An antibody Fv and its variants against a DUF4177 protein

The starting design is an antibody Fv that sits over a loop and the adjoining helix of a DUF4177 domain-containing protein from Coriobacteriaceae. Every structure and binding outcome described here is computed, not measured.

Target: MYRTEVVRQRAFAKDTADAITEKANEMELQGWKLVTSSLVYGPPVKTALVFWREGEQGSEQSTQAAS

Starting design: VH: EVQLVESGGGLVQPGGSLRLSCAASGFTFSDAYMNWVRQAPGKGLEWVGEIRTKAKSYTTHYAESVKGRFTISRDDSKNSLYLQMNSLKTEDTAVYYCARLVYNDDDYYSEDEYTMPWGQGTTVTVSS VL: DIVMTQTPLSLSVTPGQPASISCKSSQSLTFLGYSHYLNWVLQKPGQSPQRLIYEASSLVSGVPDRFSGSGSGTDFTLKISRVEAEDVGVYYCMQNYEPYTFGQGTKLEIK

Predicted structure:
């Protein structure tokens, strides 16, 4: 499954870099792997981080639809 | 209305010490990063240092020219910023300003706070 | 500390004429290719400094559009398309890549 997290630009470059790293490490502790990142322009600039994680019940269990 | 009022300047000999104060009003002081900036006679602006908020553990940063000699502190209950200056040198002679250069790092409204409120300054003269 | 070098250090300009100020930094102020940690600040006589431009080229609300900023990396420029009498003062570039450094200032006068 995929999840996107957004990190806002900070007032200083180091703080922006640290915020991105903290988010990535937080997500890794929860079993998410970073797939890609992108910029979202505008004031402020944002970094979108896209993560992927295998489903909890193993593969394909979600196709059984709890519908 | 935002106001920043510096005090504590004076004449001191090289090697001496002096403590500056800044009284803040008109904004939520405890949410703001605060700075000291100085201007030597006939010279431009020089950033001295910054102190961050409680959320950032009151982390401080200093210009290399003052590191180890100057200490910034704050008292959020008194809306007050301080600069302790030790081992003063003649090149520290300047008008010292209390300033908010950015609101803070985490405030959603930081774009709306691009004003740089600045005090009137307090004069420090380091002279034999 | 990141060193900021401005040129020229003074300008004398006829009203209505353009002005240009250069700022160079000792290291890149551009993060991730698009975030430029460079500001332009004006200190008018007897007044507190005011920010004109942030992120190298973004105009602060209320600043006249005759002001513009450009540049990236280590080289930045402030331009005034038509200088007016109220534009007199000292212009500073200021980096916020890691806390702060000001340039030396450029004094703008009317001729």
């Amino acid at each position: 499954m995929y999840r996107t997290e957004v990190v806002r630009q900070r007032a200083f470059a180091k703080d922006t870099a640290d915020a991105i790293t903290e988010k990535a490490n937080e997500m890794e502790l929860q079993g998410w792997k970073l797939v890609t990142s992108s910029l979202v322009y505008g004031p402020p600039v944002k970094t979108a981080l896209v993560f992927w994680r295998e489903g909890e019940q193993g593969s394909e269990q979600s196709t059984q639809a709890a519908s | 209305e935002v106001q920043l009022v510096e005090s504590g300047g004076g004449l001191v000999q090289p090697g001496g010490s002096l403590r500056l104060s800044c009284a803040a009003s008109g904004f939520t002081f405890s949410d703001a990063y605060m700075n000291w900036v100085r201007q030597a006679p006939g010279k431009g602006l020089e950033w001295v240092g910054e102190i961050r908020t409680k959320a950032k553990s009151y982390t401080t940063h200093y210009a290399e020219s003052v590191k180890g000699r100057f200490t910034i502190s704050r008292d959020d209950s008194k809306n007050s910023l301080y600069l302790q200056m030790n081992s003063l040198k003649t090149e520290d002679t300047a008008v010292y300003y209390c300033a908010r250069l950015v609101y803070n790092d985490d405030d959603y409204y930081s774009e709306d706070e691009y004003t740089m409120p600045w005090g009137q300054g307090t004069t420090v003269t380091v002279s034999s | 500390d990141i060193v900021m070098t401005q040129t020229p250090l003074s300008l004398s300009v006829t009203p209505g004429q353009p002005a240009s100020i250069s700022c160079k930094s000792s290291q890149s102020l551009t993060f991730l290719g698009y975030s430029h940690y460079l500001n332009w600040v004006l200190q008018k006589p007897g007044q507190s400094p005011q920010r004109l431009i942030y992120e190298a080229s973004s105009l602060v609300s209320g600043v006249p559009d005759r002001f513009s900023g450009s540049g990236s990396g280590t080289d930045f420029t402030l331009k005034i398309s038509r200088v007016e009498a109220e534009d007199v003062g000292v212009y500073y570039c200021m980096q916020n890549y890691e806390p702060y450094t000001f340039g030396q200032g450029t004094k703008l006068e009317i001729k």

Binder residues are marked HC (heavy chain) or LC (light chain) and numbered sequentially along each chain, without an antibody numbering scheme. Target F12 lies at the center of the interface, surrounded by HC Y33, E50 and R52 and by LC Y37, N96 and Y100. Nearby, HC R52 forms a salt bridge with target D15, and LC S35 and E55 hydrogen-bond to target Q9.

The first variant, HC Y109→I + LC F31→L, comes out ahead in the prediction and becomes the incumbent, the design on which further edits are made. In CDR-H3, isoleucine rests against target P44, where tyrosine had no steady partner. In CDR-L1, phenylalanine covered A13, T16 and A17 of the target helix, while leucine keeps only T16. LC Y34 also gains contact with target S37 and S38. The smaller leucine may let its loop settle against that strand, but the two edits are not separated here.

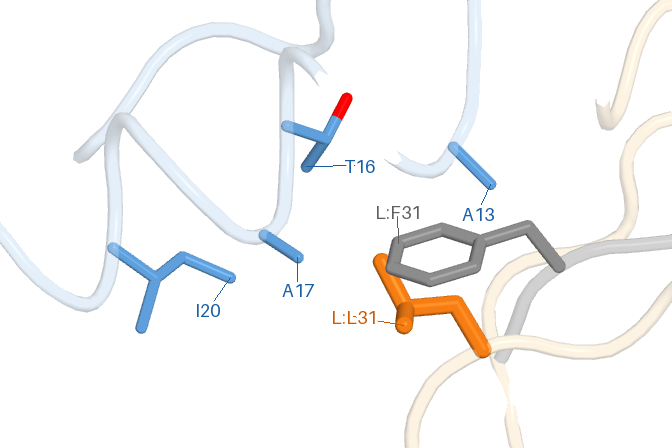
LC F31→L, with the old side chain in gray, the new one in orange, and target A13, T16, A17 and I20 in blue. The close-ups each come from a single predicted structure, whose polar contacts are dashed; the text counts only contacts that most of the models share.

With LC L32→I + LC Y37→R, predicted affinity falls sharply. In the incumbent's CDR-L1, LC L32 only grazes target I20 and S37, whereas LC Y37 lies against target Q9, F12 and A13 and hydrogen-bonds to T16. The variant cannot be placed reliably, so its contacts are unknown. Exchanging a well-seated ring for a flexible, charged chain seems the likelier cause.

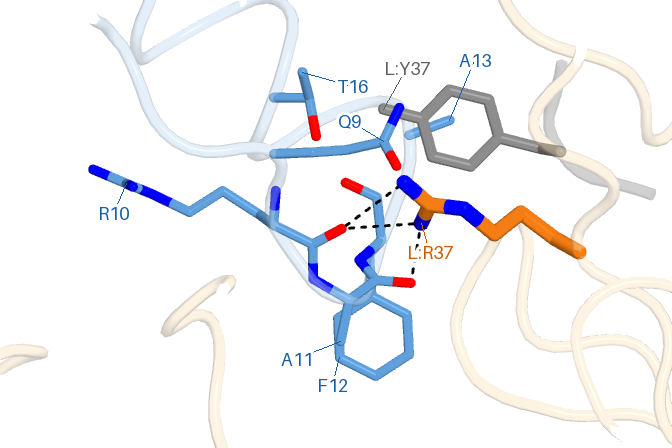
LC Y37→R beside target Q9 through A13 and T16.

LC Y37→H alone is predicted to destabilize the complex. Histidine keeps target A13 but loses Q9, F12 and the hydrogen bond to T16, and HC Y33 and LC N96 also come away from target F12. Although aromatic, histidine is probably too short to reach where the tyrosine hydroxyl does.

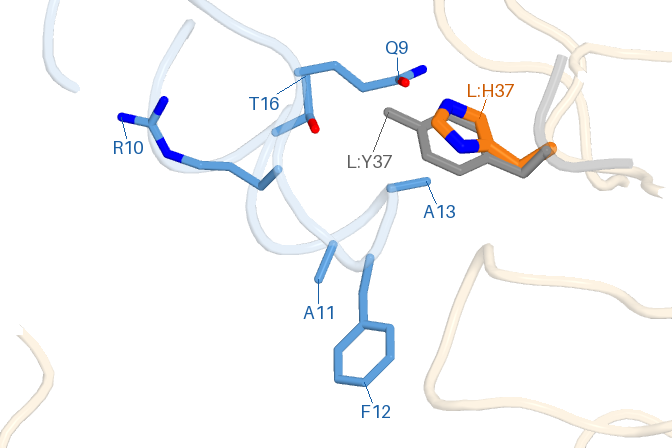
LC Y37→H among target residues including Q9, F12, A13 and T16.

HC I109→R + LC Y37→G comes out behind in the prediction. Neither new residue holds a steady contact, so the isoleucine's contact with target P44 goes, along with everything the tyrosine supplied. LC Y34 leaves target S37 and S38, while LC Y97 and E98 pick up target K14. This suggests a shift toward the helix that fails to repay the losses.

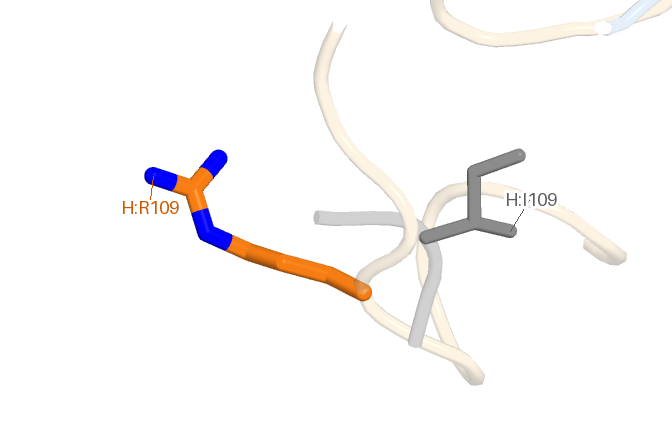
HC I109→R, with the old binder laid onto the new pose and no target residue near enough to draw.

HC D107→Y + LC P99→M leaves predicted affinity about level, and the incumbent stays. The aspartate's backbone hydrogen bond to target R8 gives way to a glancing tyrosine contact, while methionine in CDR-L3 meets target F12 as proline did. HC D105 loses hydrogen bonds and HC I109 leaves target P44. The contacts do not explain why these losses cost so little.

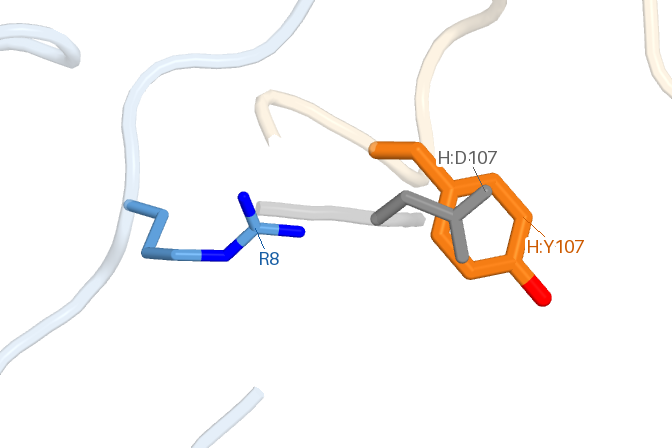
HC D107→Y next to target R8.

For HC I109→S + LC Y37→H, predicted affinity falls steeply, and no dependable model of the complex emerges. The edits remove the hydrophobic side chain on target P44 and the tyrosine spanning target Q9, F12, A13 and T16. Since histidine alone does less harm, the small polar serine probably adds to the damage.

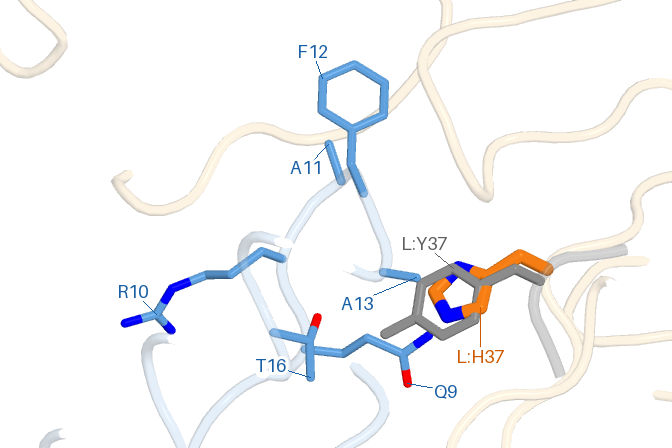
LC Y37→H facing target Q9 through A13 and T16.

HC R52→H + LC Y37→Q lands far behind in the prediction. In the incumbent, HC R52 of CDR-H2 leans on target F12 and pairs with D15. The new arrangement is too uncertain to read, but a shorter, mostly neutral histidine is unlikely to keep that salt bridge, and glutamine lacks the tyrosine's ring. Either edit, or both, could be responsible.

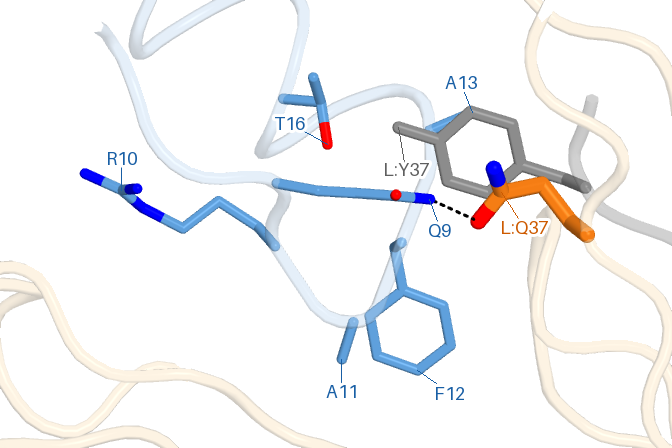
LC Y37→Q with nearby target residues including Q9, F12, A13 and T16.

Predicted affinity falls with LC L32→F + LC Y34→T. Phenylalanine makes fuller contact with target I20 than leucine did. Threonine, however, merely brushes target L39, where tyrosine lay along S37, S38 and L39 and hydrogen-bonded to S37. Lost coverage of the strand plausibly outweighs the gain on the helix.

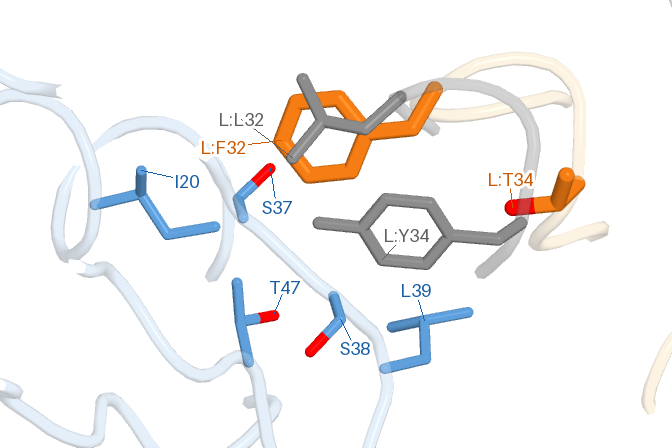
LC Y34→T and LC L32→F with target I20, S37, S38, L39 and T47.

HC E111→R + LC Y97→D is predicted to destabilize the complex. Arginine gives up the glutamate's contact with target P43. In CDR-L3, aspartate keeps the tyrosine's packing and backbone hydrogen bond with target A13 and adds a backbone bond to K14. Elsewhere, salt bridges form to target R8 and R10, but LC S35 loses its hydrogen bond to target Q9 and LC Y34 its packing against target S37. These mixed changes offer no clear cause.

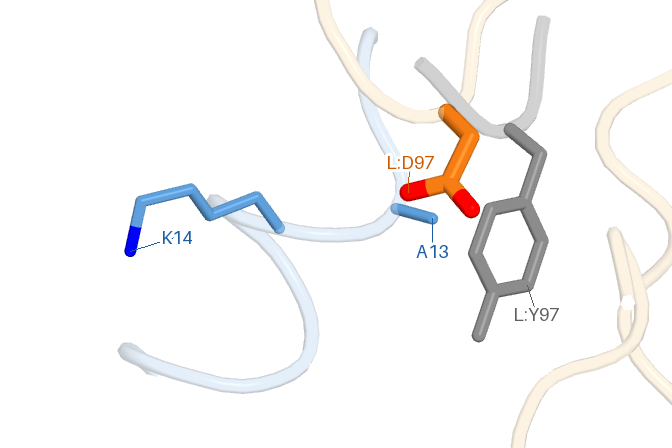
LC Y97→D alongside target A13 and K14.

HC E111→V + LC S58→Y roughly ties in the prediction and is not carried forward. Valine also loses target P43, while tyrosine in CDR-L2 rests on target Y41, which serine hardly reached. HC D105 trades a backbone hydrogen bond to target R8 for a salt bridge with R10. The gains and losses may cancel, or each may matter little.

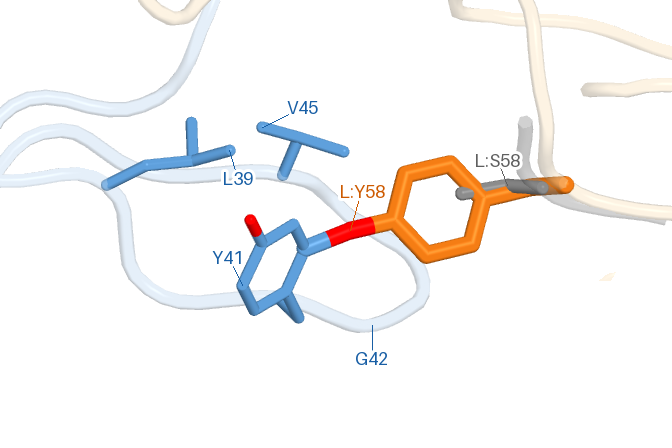
LC S58→Y near target L39, Y41, G42 and V45.

With HC D106→K + LC Y100→N, predicted affinity is essentially unchanged, so the incumbent remains. Lysine drops the aspartate's marginal contact with target R8, and asparagine only skims target F12, which the tyrosine pressed against. HC V102 now meets target F12, perhaps making up for the missing ring.

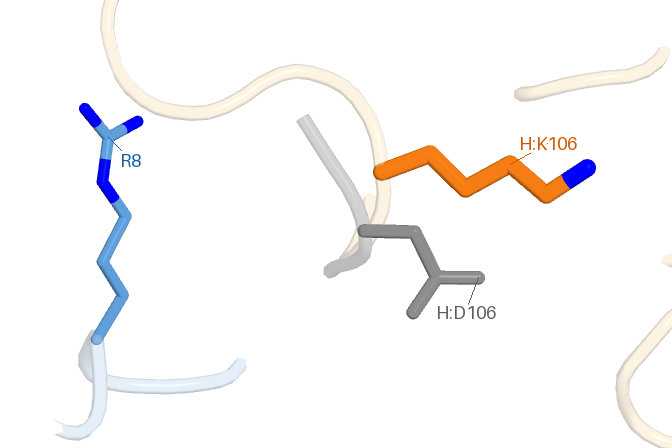
HC D106→K shown with target R8.

HC Y108→P + LC L31→I comes out behind in the prediction. Neither residue at HC 108 has a steady target contact, and isoleucine meets target T16 as leucine did, so the contacts give no explanation. Proline and beta-branched isoleucine both restrict the backbone, and either might disturb its loop.

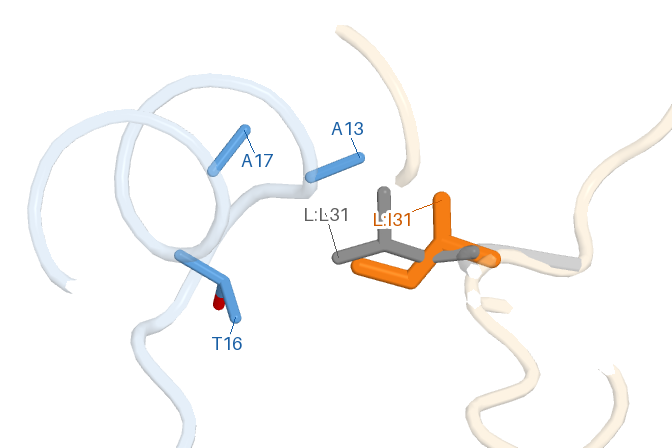
LC L31→I beside target A13, T16 and A17.

LC H36→N + LC P99→G is predicted to stabilize the complex, and both edits pass into the new incumbent. Asparagine lightly touches target Q9, where histidine had no steady contact, and glycine largely gives up the proline's contact with target F12. Elsewhere, HC H61 reaches target F12 as HC Y33 and LC N96 leave it, HC E113 forms a salt bridge with target R8, and LC Y54 meets target V45. The smaller residues may together allow the Fv to reseat.

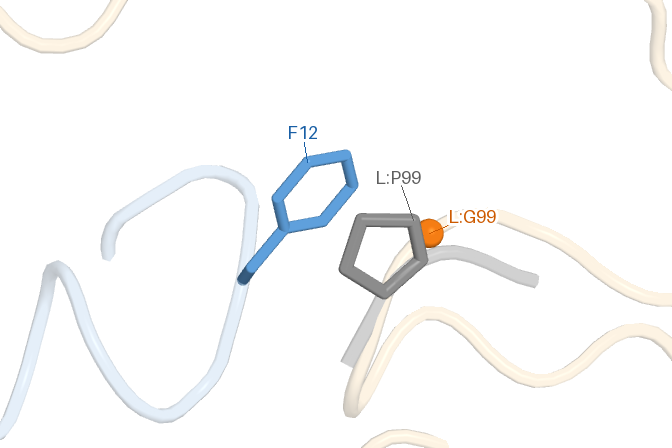
LC P99→G next to target F12.

With LC Y37→M alone, predicted affinity falls by a wide margin. Methionine retains target F12 but loses Q9, A13 and the hydrogen bond to T16. LC L31 takes over target Q9 and A13, while heavy-chain contacts with target R8, A11 and F12 are lost. Hydrophobic bulk apparently cannot stand in for a flat ring tipped with a hydroxyl.

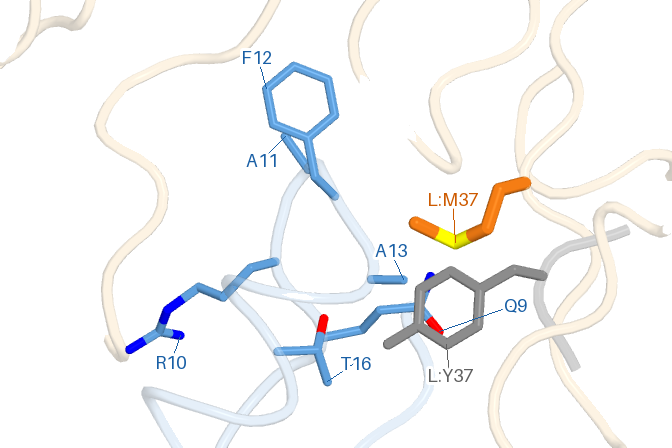
LC Y37→M amid target Q9 through A13 and T16.

HC I109→Y restores the starting residue, and predicted affinity rises, making this variant the incumbent. Isoleucine touched only target P44, whereas tyrosine covers P43 as well. Aromatic faces stack well on proline rings, which may explain the gain. The same tyrosine had no steady contact in the starting design, so its seating seems to depend on the light-chain edits.

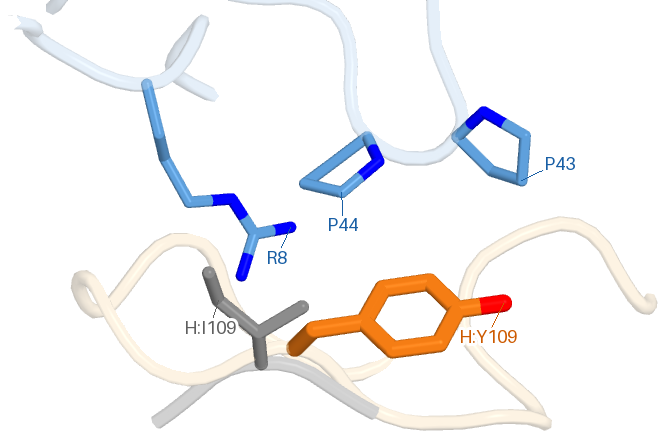
HC I109→Y with target R8, P43 and P44.

LC N96→V is predicted to destabilize the complex severely. The asparagine in CDR-L3 hydrogen-bonds to the backbone of target A11. Valine has no polar group to do so and sits only loosely by target A11, F12 and A13. HC D105 also loses its hold on target R10 and A11, though it gains a backbone bond to R8. The amide probably helps position this target loop for both chains.

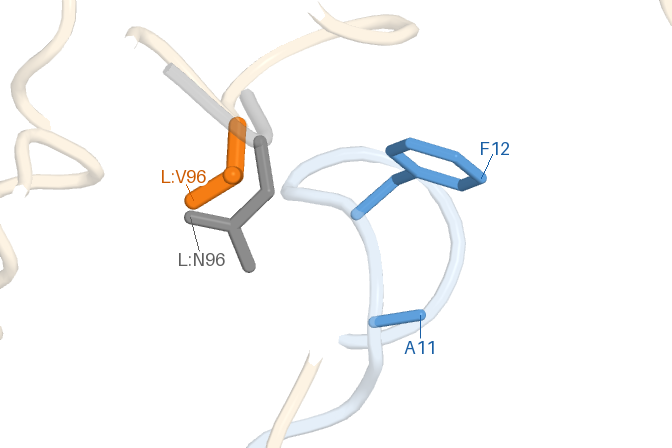
LC N96→V beside target A11 and F12.

HC E113→D + LC S58→N comes out behind in the prediction. Aspartate keeps the glutamate's charge but loses its salt bridge to target R8, while asparagine makes fuller contact with target Y41 than serine did. The acid's shorter reach is the likelier cause, although no variant tests it alone.

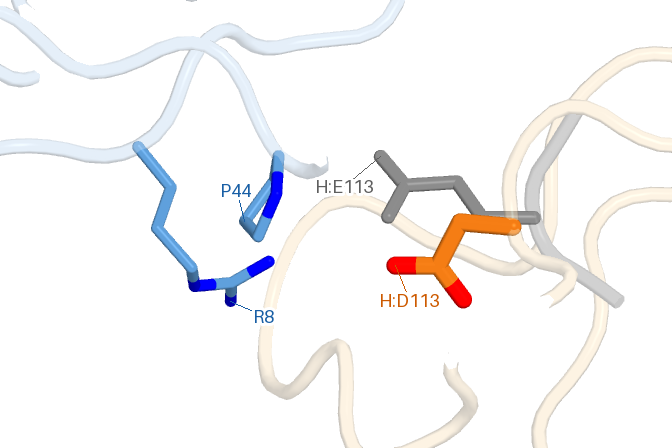
HC E113→D with target R8 and P44.

The best design overall is the starting Fv with LC F31→L + LC H36→N + LC P99→G, its heavy chain back at the starting sequence. It comes out far ahead of the start in the prediction, with an interface modelled at moderate confidence.

Final design: VH: EVQLVESGGGLVQPGGSLRLSCAASGFTFSDAYMNWVRQAPGKGLEWVGEIRTKAKSYTTHYAESVKGRFTISRDDSKNSLYLQMNSLKTEDTAVYYCARLVYNDDDYYSEDEYTMPWGQGTTVTVSS VL: DIVMTQTPLSLSVTPGQPASISCKSSQSLTLLGYSNYLNWVLQKPGQSPQRLIYEASSLVSGVPDRFSGSGSGTDFTLKISRVEAEDVGVYYCMQNYEGYTFGQGTKLEIK

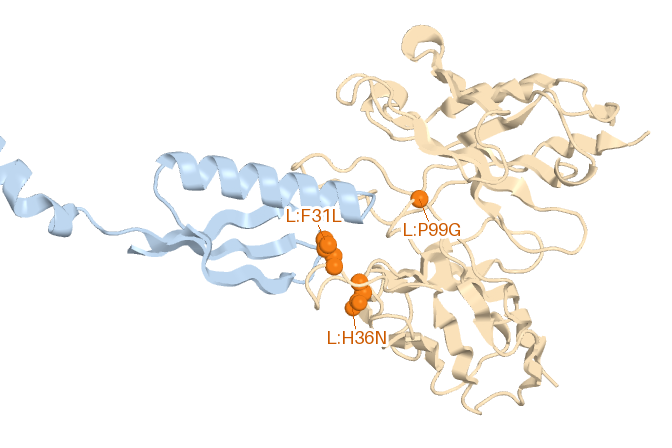
The whole final complex, with the target in pale blue, the binder in pale orange, and side chains that differ from the start as orange spheres.

Against this target, the predictions favor a binder that surrounds target F12 and hydrogen-bonds to the residues around it. Single edits give the firmest evidence: tyrosine at LC 37 to span the target loop and reach T16, asparagine at LC 96 for the backbone of target A11, and tyrosine at HC 109 over target P43 and P44. Paired edits suggest keeping LC Y34 along the target strand, and long charged side chains at HC R52 and HC E113 for target D15 and R8, respectively. They also favor leucine at LC 31, asparagine at LC 36 and glycine at LC 99, though their separate contributions are unknown. The changes to avoid are replacing LC Y37, even with another ring such as histidine or a hydrophobic chain such as methionine, putting a nonpolar residue at LC 96 and, less certainly, shortening the side chains that form those salt bridges.